# Mutating a nanobody against ferrous iron transport protein A

The target, ferrous iron transport protein A from Methanotrichaceae: MKEEYNGIMSRSRRLDELRAGQRGRIKSVSPCGSLGQRLMAMGLVEGEELEMIRLAPSGDPIEVLLRGCRLALRRSEARMVNLEAEGE

The starting nanobody, numbered sequentially along its chain: EVQLVESGGGLVQPGGSLRLSCAASGRTSSINQMAWFRQAPGQEREFVAGINLRGGSILYADSVRGRFTNSRDNSKNTLYLQMNSLRAEDTAVYYCAALSVISLHVSKDEEAFDYWGQGTLVTVSS

The two are predicted to dock like this:
């Protein structure tokens, strides 16, 4: 799906799409219901940079580094974390 | 540094009860989860029960749900595992583990845990 064309194709990334060693900057957490608010309270807020550290062998959870703290997210939670497009 | 010391293991008859303790010392304020794992001879270490110290969520392995109870004494940084209705298949070395990762859930992946105790042997035999 194409989102917005501004001279290049761009696509929003989700945290669950990162591989180990990749970094991303948080654009938003959606939906902003009770679970979204709890994720943001852990530090997953707009503008913060994170690094994907590893994915557990079972495919869940995803461990990331954010401000020097290790956070672990289920894949379903990581899908709620939208990242700025690559190159932004 | 965090040190974990387990105690309370021993020999018990099937159907009996035993309570394990894990005393944490050192930089205990950095601990966000604690758990029990166990390893029977010839088996891989497996998750038994864990507690997320943020909010108190508890997770049990299916094989022990309803029989084992995790609890914690916050004033002494001690994790307890009350084991009731013990069976021969519960025979194992039980390990206490701790982890600094922040999460909304209890982790059951042993590779995520930063600190480990020496283990305490539980033998269930008639």
């Amino acid at each position: 799906m194409k989102e917005e064309y501004n001279g290049i194709m761009s696509r929003s990334r989700r945290l669950d799409e990162l591989r180990a060693g990749q970094r991303g900057r948080i654009k938003s957490v959606s939906p902003c219901g009770s679970l979204g608010q709890r994720l943001m309270a852990m530090g997953l807020v707009e503008g913060e940079e994170l690094e994907m550290i590893r994915l557990a062998p079972s495919g869940d959870p995803i461990e990331v580094l954010l401000r020097g703290c290790r956070l672990a997210l289920r894949r379903s939670e990581a899908r709620m974390v939208n990242l700025e497009a690559e190159g932004e | 540094e965090v040190q974990l010391v387990e105690s309370g293991g021993g020999l018990v008859q099937p159907g009996g009860s035993l309570r394990l303790s894990c005393a944490a010392s050192g930089r205990t304020s950095s601990i966000n989860q604690m758990a029990w794992f166990r390893q029977a001879p010839g088996q891989e270490r497996e998750f038994v029960a864990g507690i997320n110290l943020r909010g108190g969520s508890i997770l049990y392995a299916d094989s022990v749900r309803g029989r084992f109870t995790n609890s914690r004494d916050n004033s002494k940084n001690t994790l307890y595992l009350q084991m009731n209705s013990l069976r021969a298949e519960d025979t194992a070395v039980y390990y206490c583990a701790a982890l600094s990762v922040i999460s909304l859930h209890v982790s059951k992946d042993e590779e995520a845990f930063d600190y480990w105790g020496q283990g305490t042997l539980v033998t269930v035999s008639s």

Every structure and binding effect described here is computed, not measured.

## CDR3 along the target's helix and strands

Q: Does mutating the binder's leucine 104 to aspartate and glutamate 111 to glutamine strengthen binding?

A: No, predicted binding gets far weaker. Leu104 rests against the target's helix at Arg38, Leu39 and Met42, while Glu111 only grazes target Arg54 and Pro57. The mutant has no reliable pose, perhaps because that greasy patch resists a charge. The starting sequence remains the working design, which changes only when a mutant beats it.

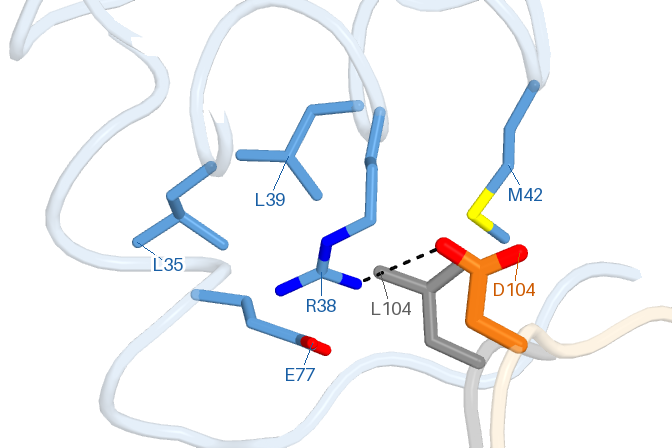
Leucine 104 to aspartate near target Arg38, Leu39 and Met42, with the old side chain gray, the new one orange and target residues blue. Throughout, dashed lines are the polar contacts of just the one model drawn; some don't hold up in repeat predictions, and the text doesn't count them.

Q: Good or bad for binding: serine 103 to phenylalanine with glutamate 111 to aspartate?

A: Neither, by prediction, so both are dropped. Ser103 hydrogen-bonds to the backbone of target Ala72. Phenylalanine loses that bond but lies against target Pro61, Ala72, Leu73 and Arg74, which may compensate. Asp111 stays peripheral.

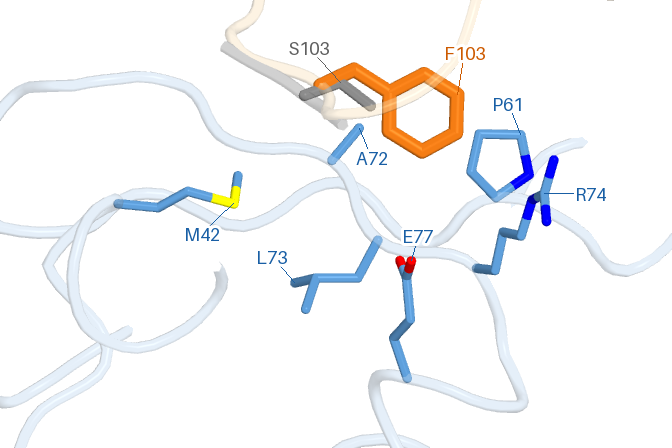
Serine 103 to phenylalanine near target Pro61, Ala72, Leu73 and Arg74.

Q: Would a mutant with valine 101 to lysine and alanine 112 to threonine be preferred over the working design?

A: No, the working design is predicted to bind far better. Val101 sits on the target strand at Arg70, Leu71 and Ala72, and Ala112 brushes target Arg54 and Arg70. No dependable complex emerges, possibly because lysine brings positive charge beside Arg70.

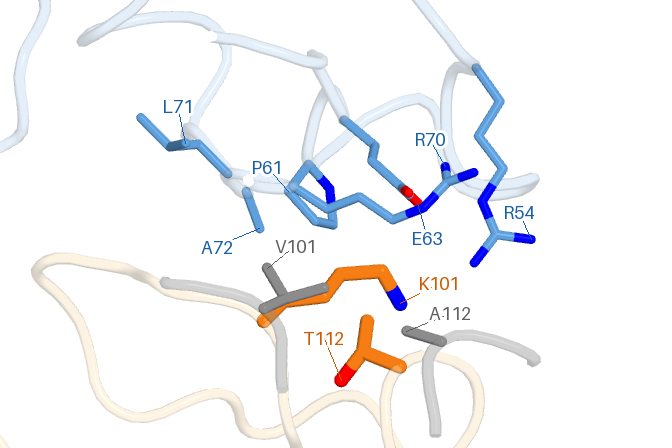
Valine 101 to lysine and alanine 112 to threonine near target Arg54, Arg70, Leu71 and Ala72.

Q: Does serine 100 to tyrosine with serine 103 to threonine strengthen binding?

A: No, predicted binding weakens. The serines hydrogen-bond to target Arg70 and Ala72, respectively. Larger side chains might disturb this, but the mutant's pose is too uncertain to tell.

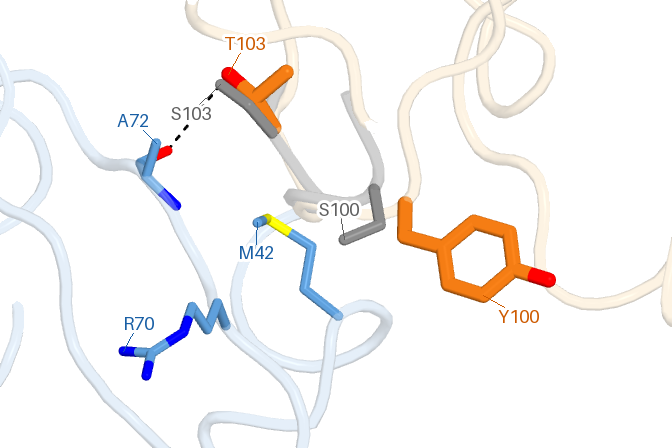
Serine 100 to tyrosine and serine 103 to threonine near target Met42, Arg70 and Ala72.

Q: Good or bad for binding: serine 103 to tyrosine with aspartate 114 to arginine?

A: Very bad, the prediction says. Asp114 forms a salt bridge with target Arg70, so arginine would turn attraction into repulsion, while tyrosine removes the serine that bonds to target Ala72. Either could contribute, and no trustworthy pose is found.

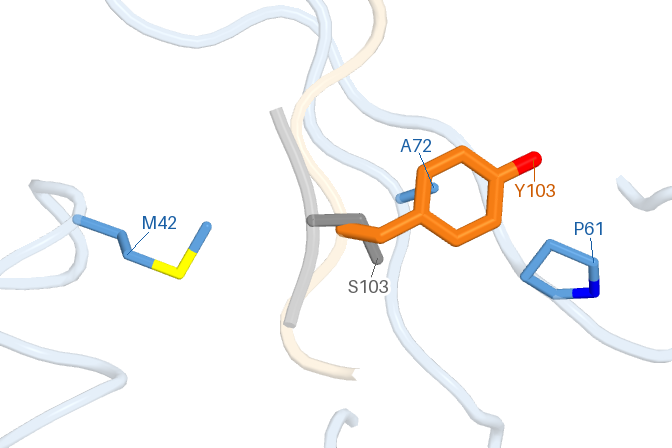
Serine 103 to tyrosine near target Met42, Pro61 and Ala72.

## The rim and the helical patch

Q: Would leucine 99 to threonine with glutamate 111 to aspartate be preferred over the working design?

A: Yes, it is predicted to bind far better and becomes the working design. Leu99 has no steady target contact, whereas Thr99 grazes target Arg70. Asp111 also reaches Arg70 lightly, and Val101 loses its packing on target Leu71. These small shifts do not explain so large a gain, and neither mutation is tested alone.

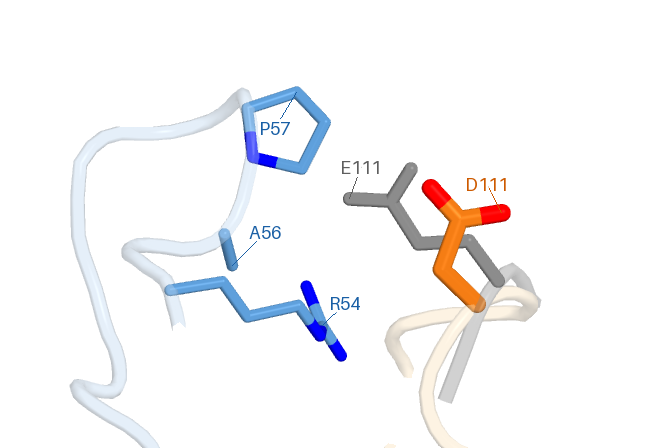
Glutamate 111 to aspartate near target Arg54, Ala56 and Pro57.

Q: Does leucine 104 to isoleucine with aspartate 109 to glutamate strengthen binding?

A: No, computed binding is weaker. Ile104 keeps the contacts with target Arg38, Leu39 and Met42. Glu109, however, gives up aspartate's salt bridge to target Arg54 and merely skims target Asp60 and Pro61. That loss is a plausible cause, though isoleucine's shape may also matter.

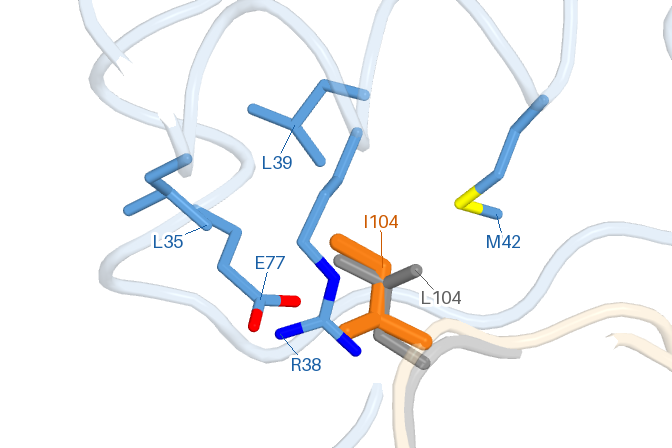
Leucine 104 to isoleucine near target Arg38, Leu39 and Met42.

## The target strand around Arg70 and Ala72

Q: Good or bad for binding: the binder's arginine 54 to proline with valine 101 to serine?

A: Predicted to be very bad. In CDR2, proline loses arginine's faint contact with target Ala41 and Met42. Ser101 trades valine's packing on target Arg70 and Ala72 for a light touch on Glu63 and Arg70, and His105 stops packing against target Glu77. As with lysine earlier, the result suggests that position 101 needs a nonpolar side chain.

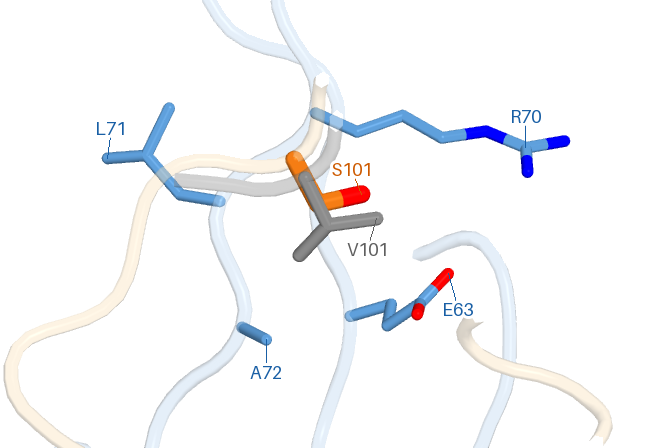
Valine 101 to serine near target Glu63, Arg70, Leu71 and Ala72.

Q: Would serine 103 to tryptophan with alanine 112 to glutamate be preferred over the working design?

A: No, the prediction strongly favors the working design. Tryptophan replaces the serine bonded to target Ala72, and glutamate replaces a small residue near target Arg54 and Arg70. Without a credible pose, the cause stays open.

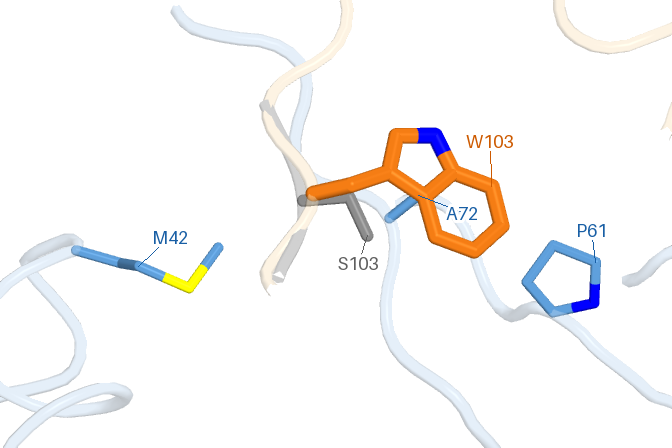
Serine 103 to tryptophan near target Met42, Pro61 and Ala72.

Q: Does threonine 99 to serine with serine 103 to valine strengthen binding?

A: No, modelled binding falls sharply. Ser99 no longer grazes target Arg70, and Val103 touches target Ala72 but has no hydroxyl to bond with it. His105 loses its packing on target Glu77. New contacts, Val101 with target Leu71 and Leu104 with Glu77, apparently do not compensate.

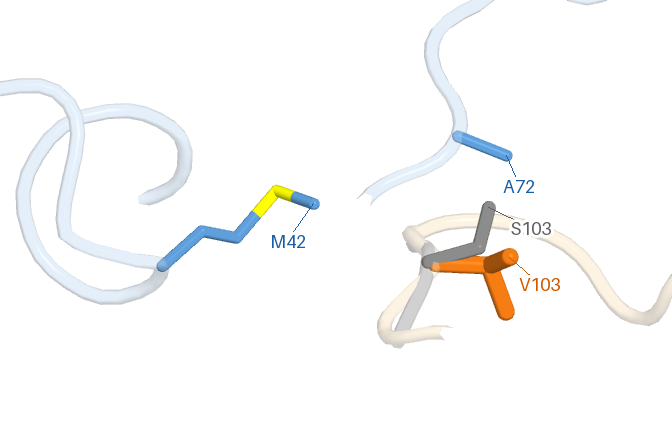
Serine 103 to valine near target Met42 and Ala72.

Q: Good or bad for binding: isoleucine 102 to phenylalanine with aspartate 111 to glutamine?

A: Neither, as computed, and neither is kept. Position 102 retains its backbone hydrogen bonds to the backbone of target Arg70 and Ala72, while its side chain moves from target Met42 and Cys69 to Met42 and Leu71. Gln111 hydrogen-bonds to target Arg54 and rests on Pro57, with no net benefit to the pair.

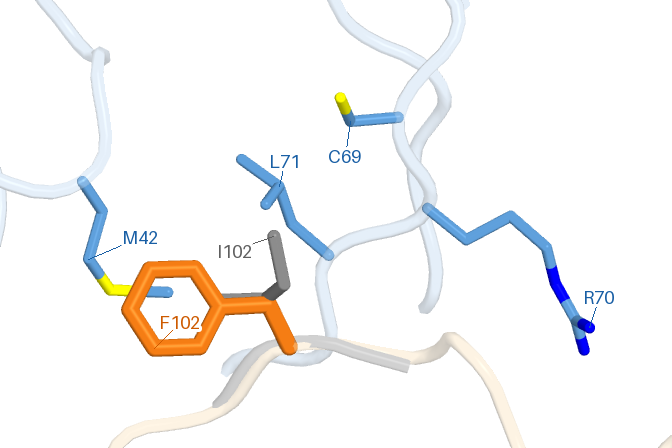
Isoleucine 102 to phenylalanine near target Met42, Cys69, Arg70 and Leu71.

Q: Would the binder's arginine 54 to phenylalanine with isoleucine 102 to tyrosine be preferred over the working design?

A: No, the working design is expected to bind better. Phe54 loses the light contact with target Ala41 and Met42. Tyr102 keeps the backbone bonds and target Met42 but leaves Cys69. Its hydroxyl may suit this nonpolar spot poorly, or the CDR2 mutation may be responsible.

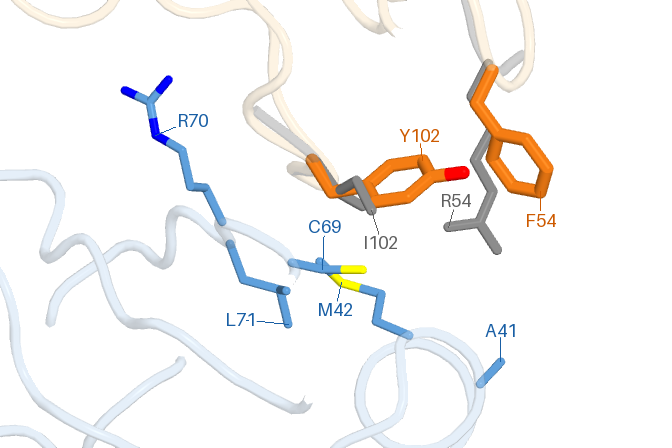
Binder arginine 54 to phenylalanine and isoleucine 102 to tyrosine near target Ala41, Met42 and Cys69.

Q: Does serine 103 to methionine with aspartate 111 to glutamate strengthen binding?

A: No, predicted binding drops. Met103 touches target Ala72 without the hydrogen bond or the wider packing of phenylalanine. Glu111 withdraws from target Pro57 and Arg70, only brushing Arg54. Val101 regains target Leu71, but His105 again loses its packing on target Glu77.

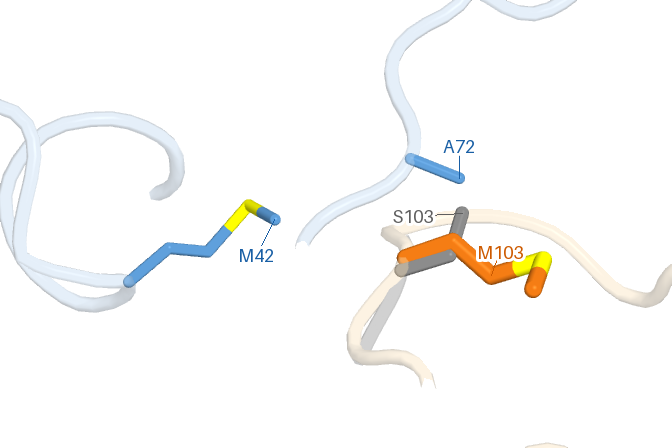
Serine 103 to methionine near target Met42 and Ala72.

Q: Good or bad for binding: valine 101 to isoleucine with glutamate 110 to proline?

A: Neither, in the prediction, so the working design stands. Ile101 covers target Arg70 and Ala72 as valine does, consistent with a site suited to branched, nonpolar side chains. Position 110 has no steady target contact before or after.

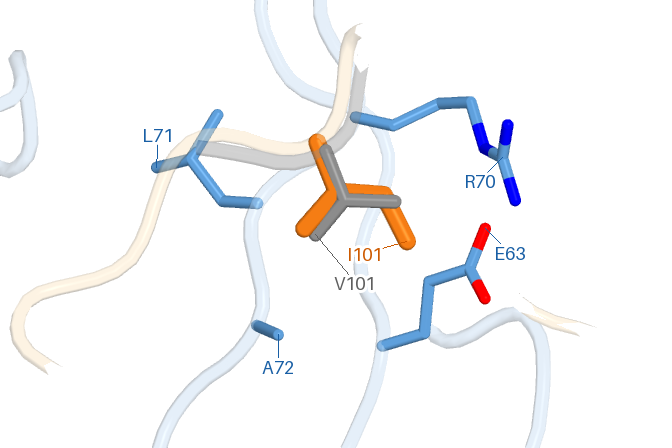
Valine 101 to isoleucine near target Arg70, Leu71 and Ala72.

## The surface from target Pro61 to the helices

Q: Would serine 107 to leucine with alanine 112 to serine be preferred over the working design?

A: Yes, it is predicted to bind better, and both mutations join the working design. Unlike serine, Leu107 reaches the target, lightly, at Pro61 and Ala72. Ser112 adds Pro61 to its faint contacts with target Arg54 and Arg70. Val101 packs on target Leu71 again, and Asp111 gains a backbone hydrogen bond to target Arg54. The pair may seat the loop more snugly.

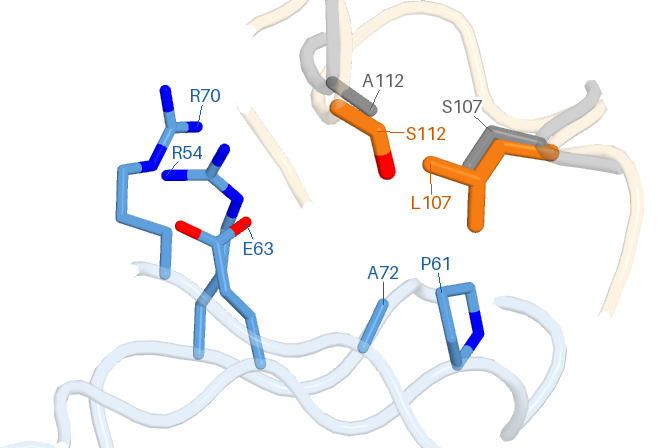
Serine 107 to leucine and alanine 112 to serine near target Arg54, Pro61, Arg70 and Ala72.

Q: Does serine 100 to aspartate with serine 103 to isoleucine strengthen binding?

A: No, computed binding is much weaker. Ser100 by now only grazes target Arg70, and aspartate makes a salt bridge there. But Ile103 loses the hydrogen bond to target Ala72, and His105 loses its bond to target Glu77. These losses may outweigh the new charge pair.

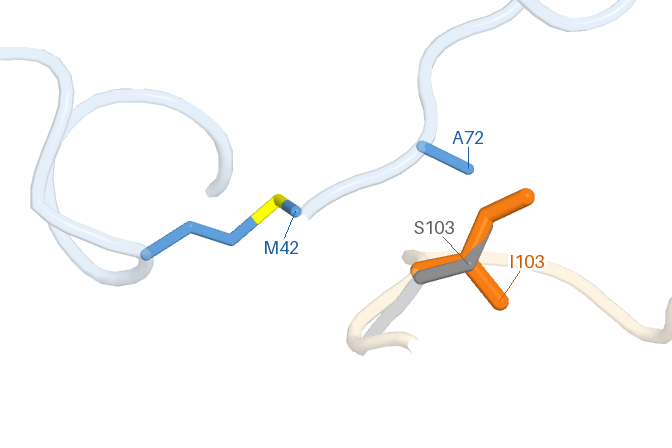
Serine 103 to isoleucine near target Met42 and Ala72.

Q: Good or bad for binding: serine 103 to lysine with serine 112 to threonine?

A: Very bad, as modelled. Lys103 lies on target Ala72 without serine's hydrogen bond and brings positive charge to an arginine-rich surface, both plausible costs. Thr112 adds only a faint touch on target Glu63, and Ile102 gains packing on target Met42.

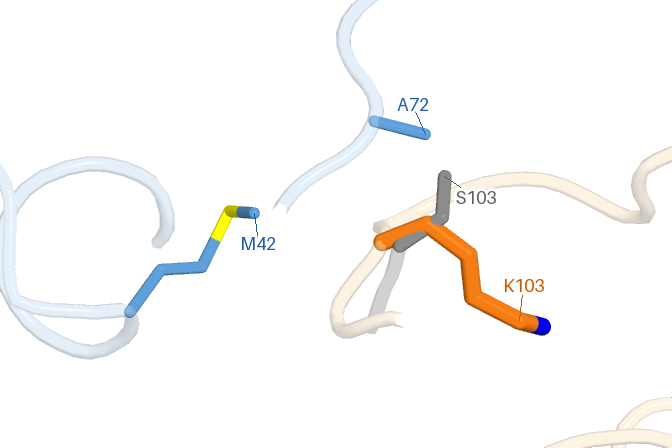
Serine 103 to lysine near target Met42 and Ala72.

Q: Would serine 100 to glutamine with isoleucine 102 to methionine be preferred over the working design?

A: No, neither is predicted to bind better, so the mutant is set aside. Gln100 still just skims target Arg70, and Leu107 settles more firmly on target Ala72. Met102 preserves the bonds to target Arg70 and Ala72, which use only its backbone, probably explaining the tolerance.

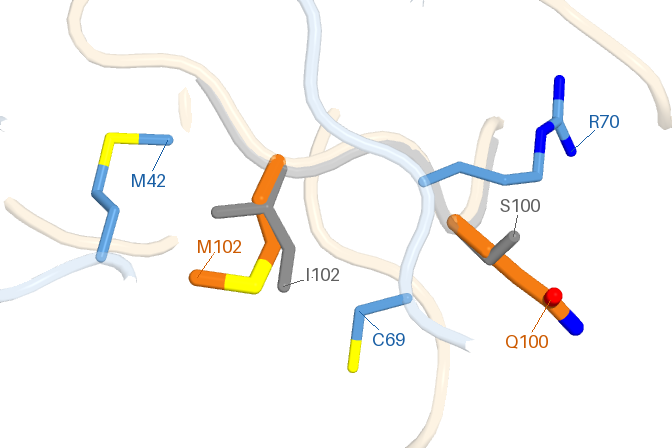
Serine 100 to glutamine and isoleucine 102 to methionine near target Met42, Cys69 and Arg70.

Q: Does leucine 104 to lysine with histidine 105 to glutamate strengthen binding?

A: No, predicted binding gets far weaker. Leu104 covers the helical patch, and His105 packs against and hydrogen-bonds to target Arg74 and Glu77. The mutant cannot be placed with confidence. Like-charge repulsion, lysine with target Arg38 and glutamate with Glu77, could be why.

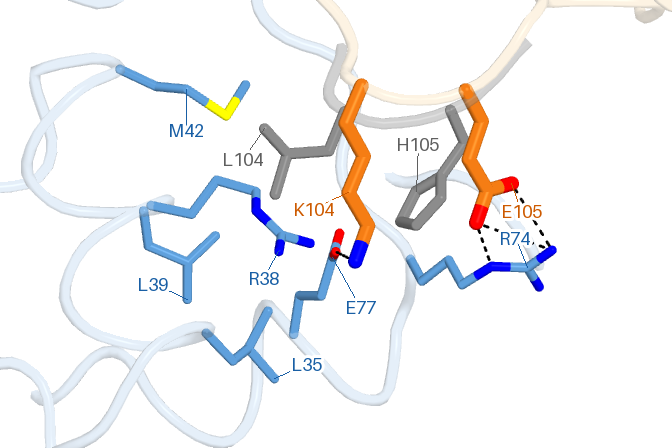
Leucine 104 to lysine and histidine 105 to glutamate near target Arg38, Leu39, Met42, Arg74 and Glu77.

## The whole interface

The best design carries leucine 99 to threonine, serine 107 to leucine, glutamate 111 to aspartate and alanine 112 to serine. It has a confidently modelled interface and is predicted to bind far better than the start.

Its sequence: EVQLVESGGGLVQPGGSLRLSCAASGRTSSINQMAWFRQAPGQEREFVAGINLRGGSILYADSVRGRFTNSRDNSKNTLYLQMNSLRAEDTAVYYCAATSVISLHVLKDEDSFDYWGQGTLVTVSS

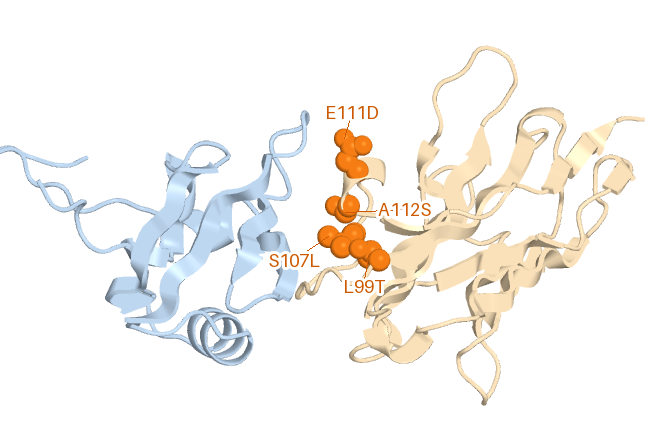
The final complex, with the target pale blue, the binder pale orange and side chains that differ from the start as orange spheres.

What does this target want from a binder? The predictions favor a CDR3 that pairs, through the backbone of position 102, with the target strand at Arg70 and Ala72. That position accepts nonpolar isoleucine, phenylalanine or methionine. Around it, they favor valine or isoleucine at 101, leucine at 104 against the target helix, and histidine at 105 for target Arg74 and Glu77. Serine is the safest choice at 103, where only a phenylalanine mutant holds level. Aspartates at 109 and 114 suit target Arg54 and Arg70, and Asp111 adds a backbone hydrogen bond to Arg54.

The predicted gains come from paired mutations at the rim that leave these central residues in place. The predictions argue against polar or charged side chains at 101 and 104 and against charge reversal at 114, although every mutation here is judged alongside a partner.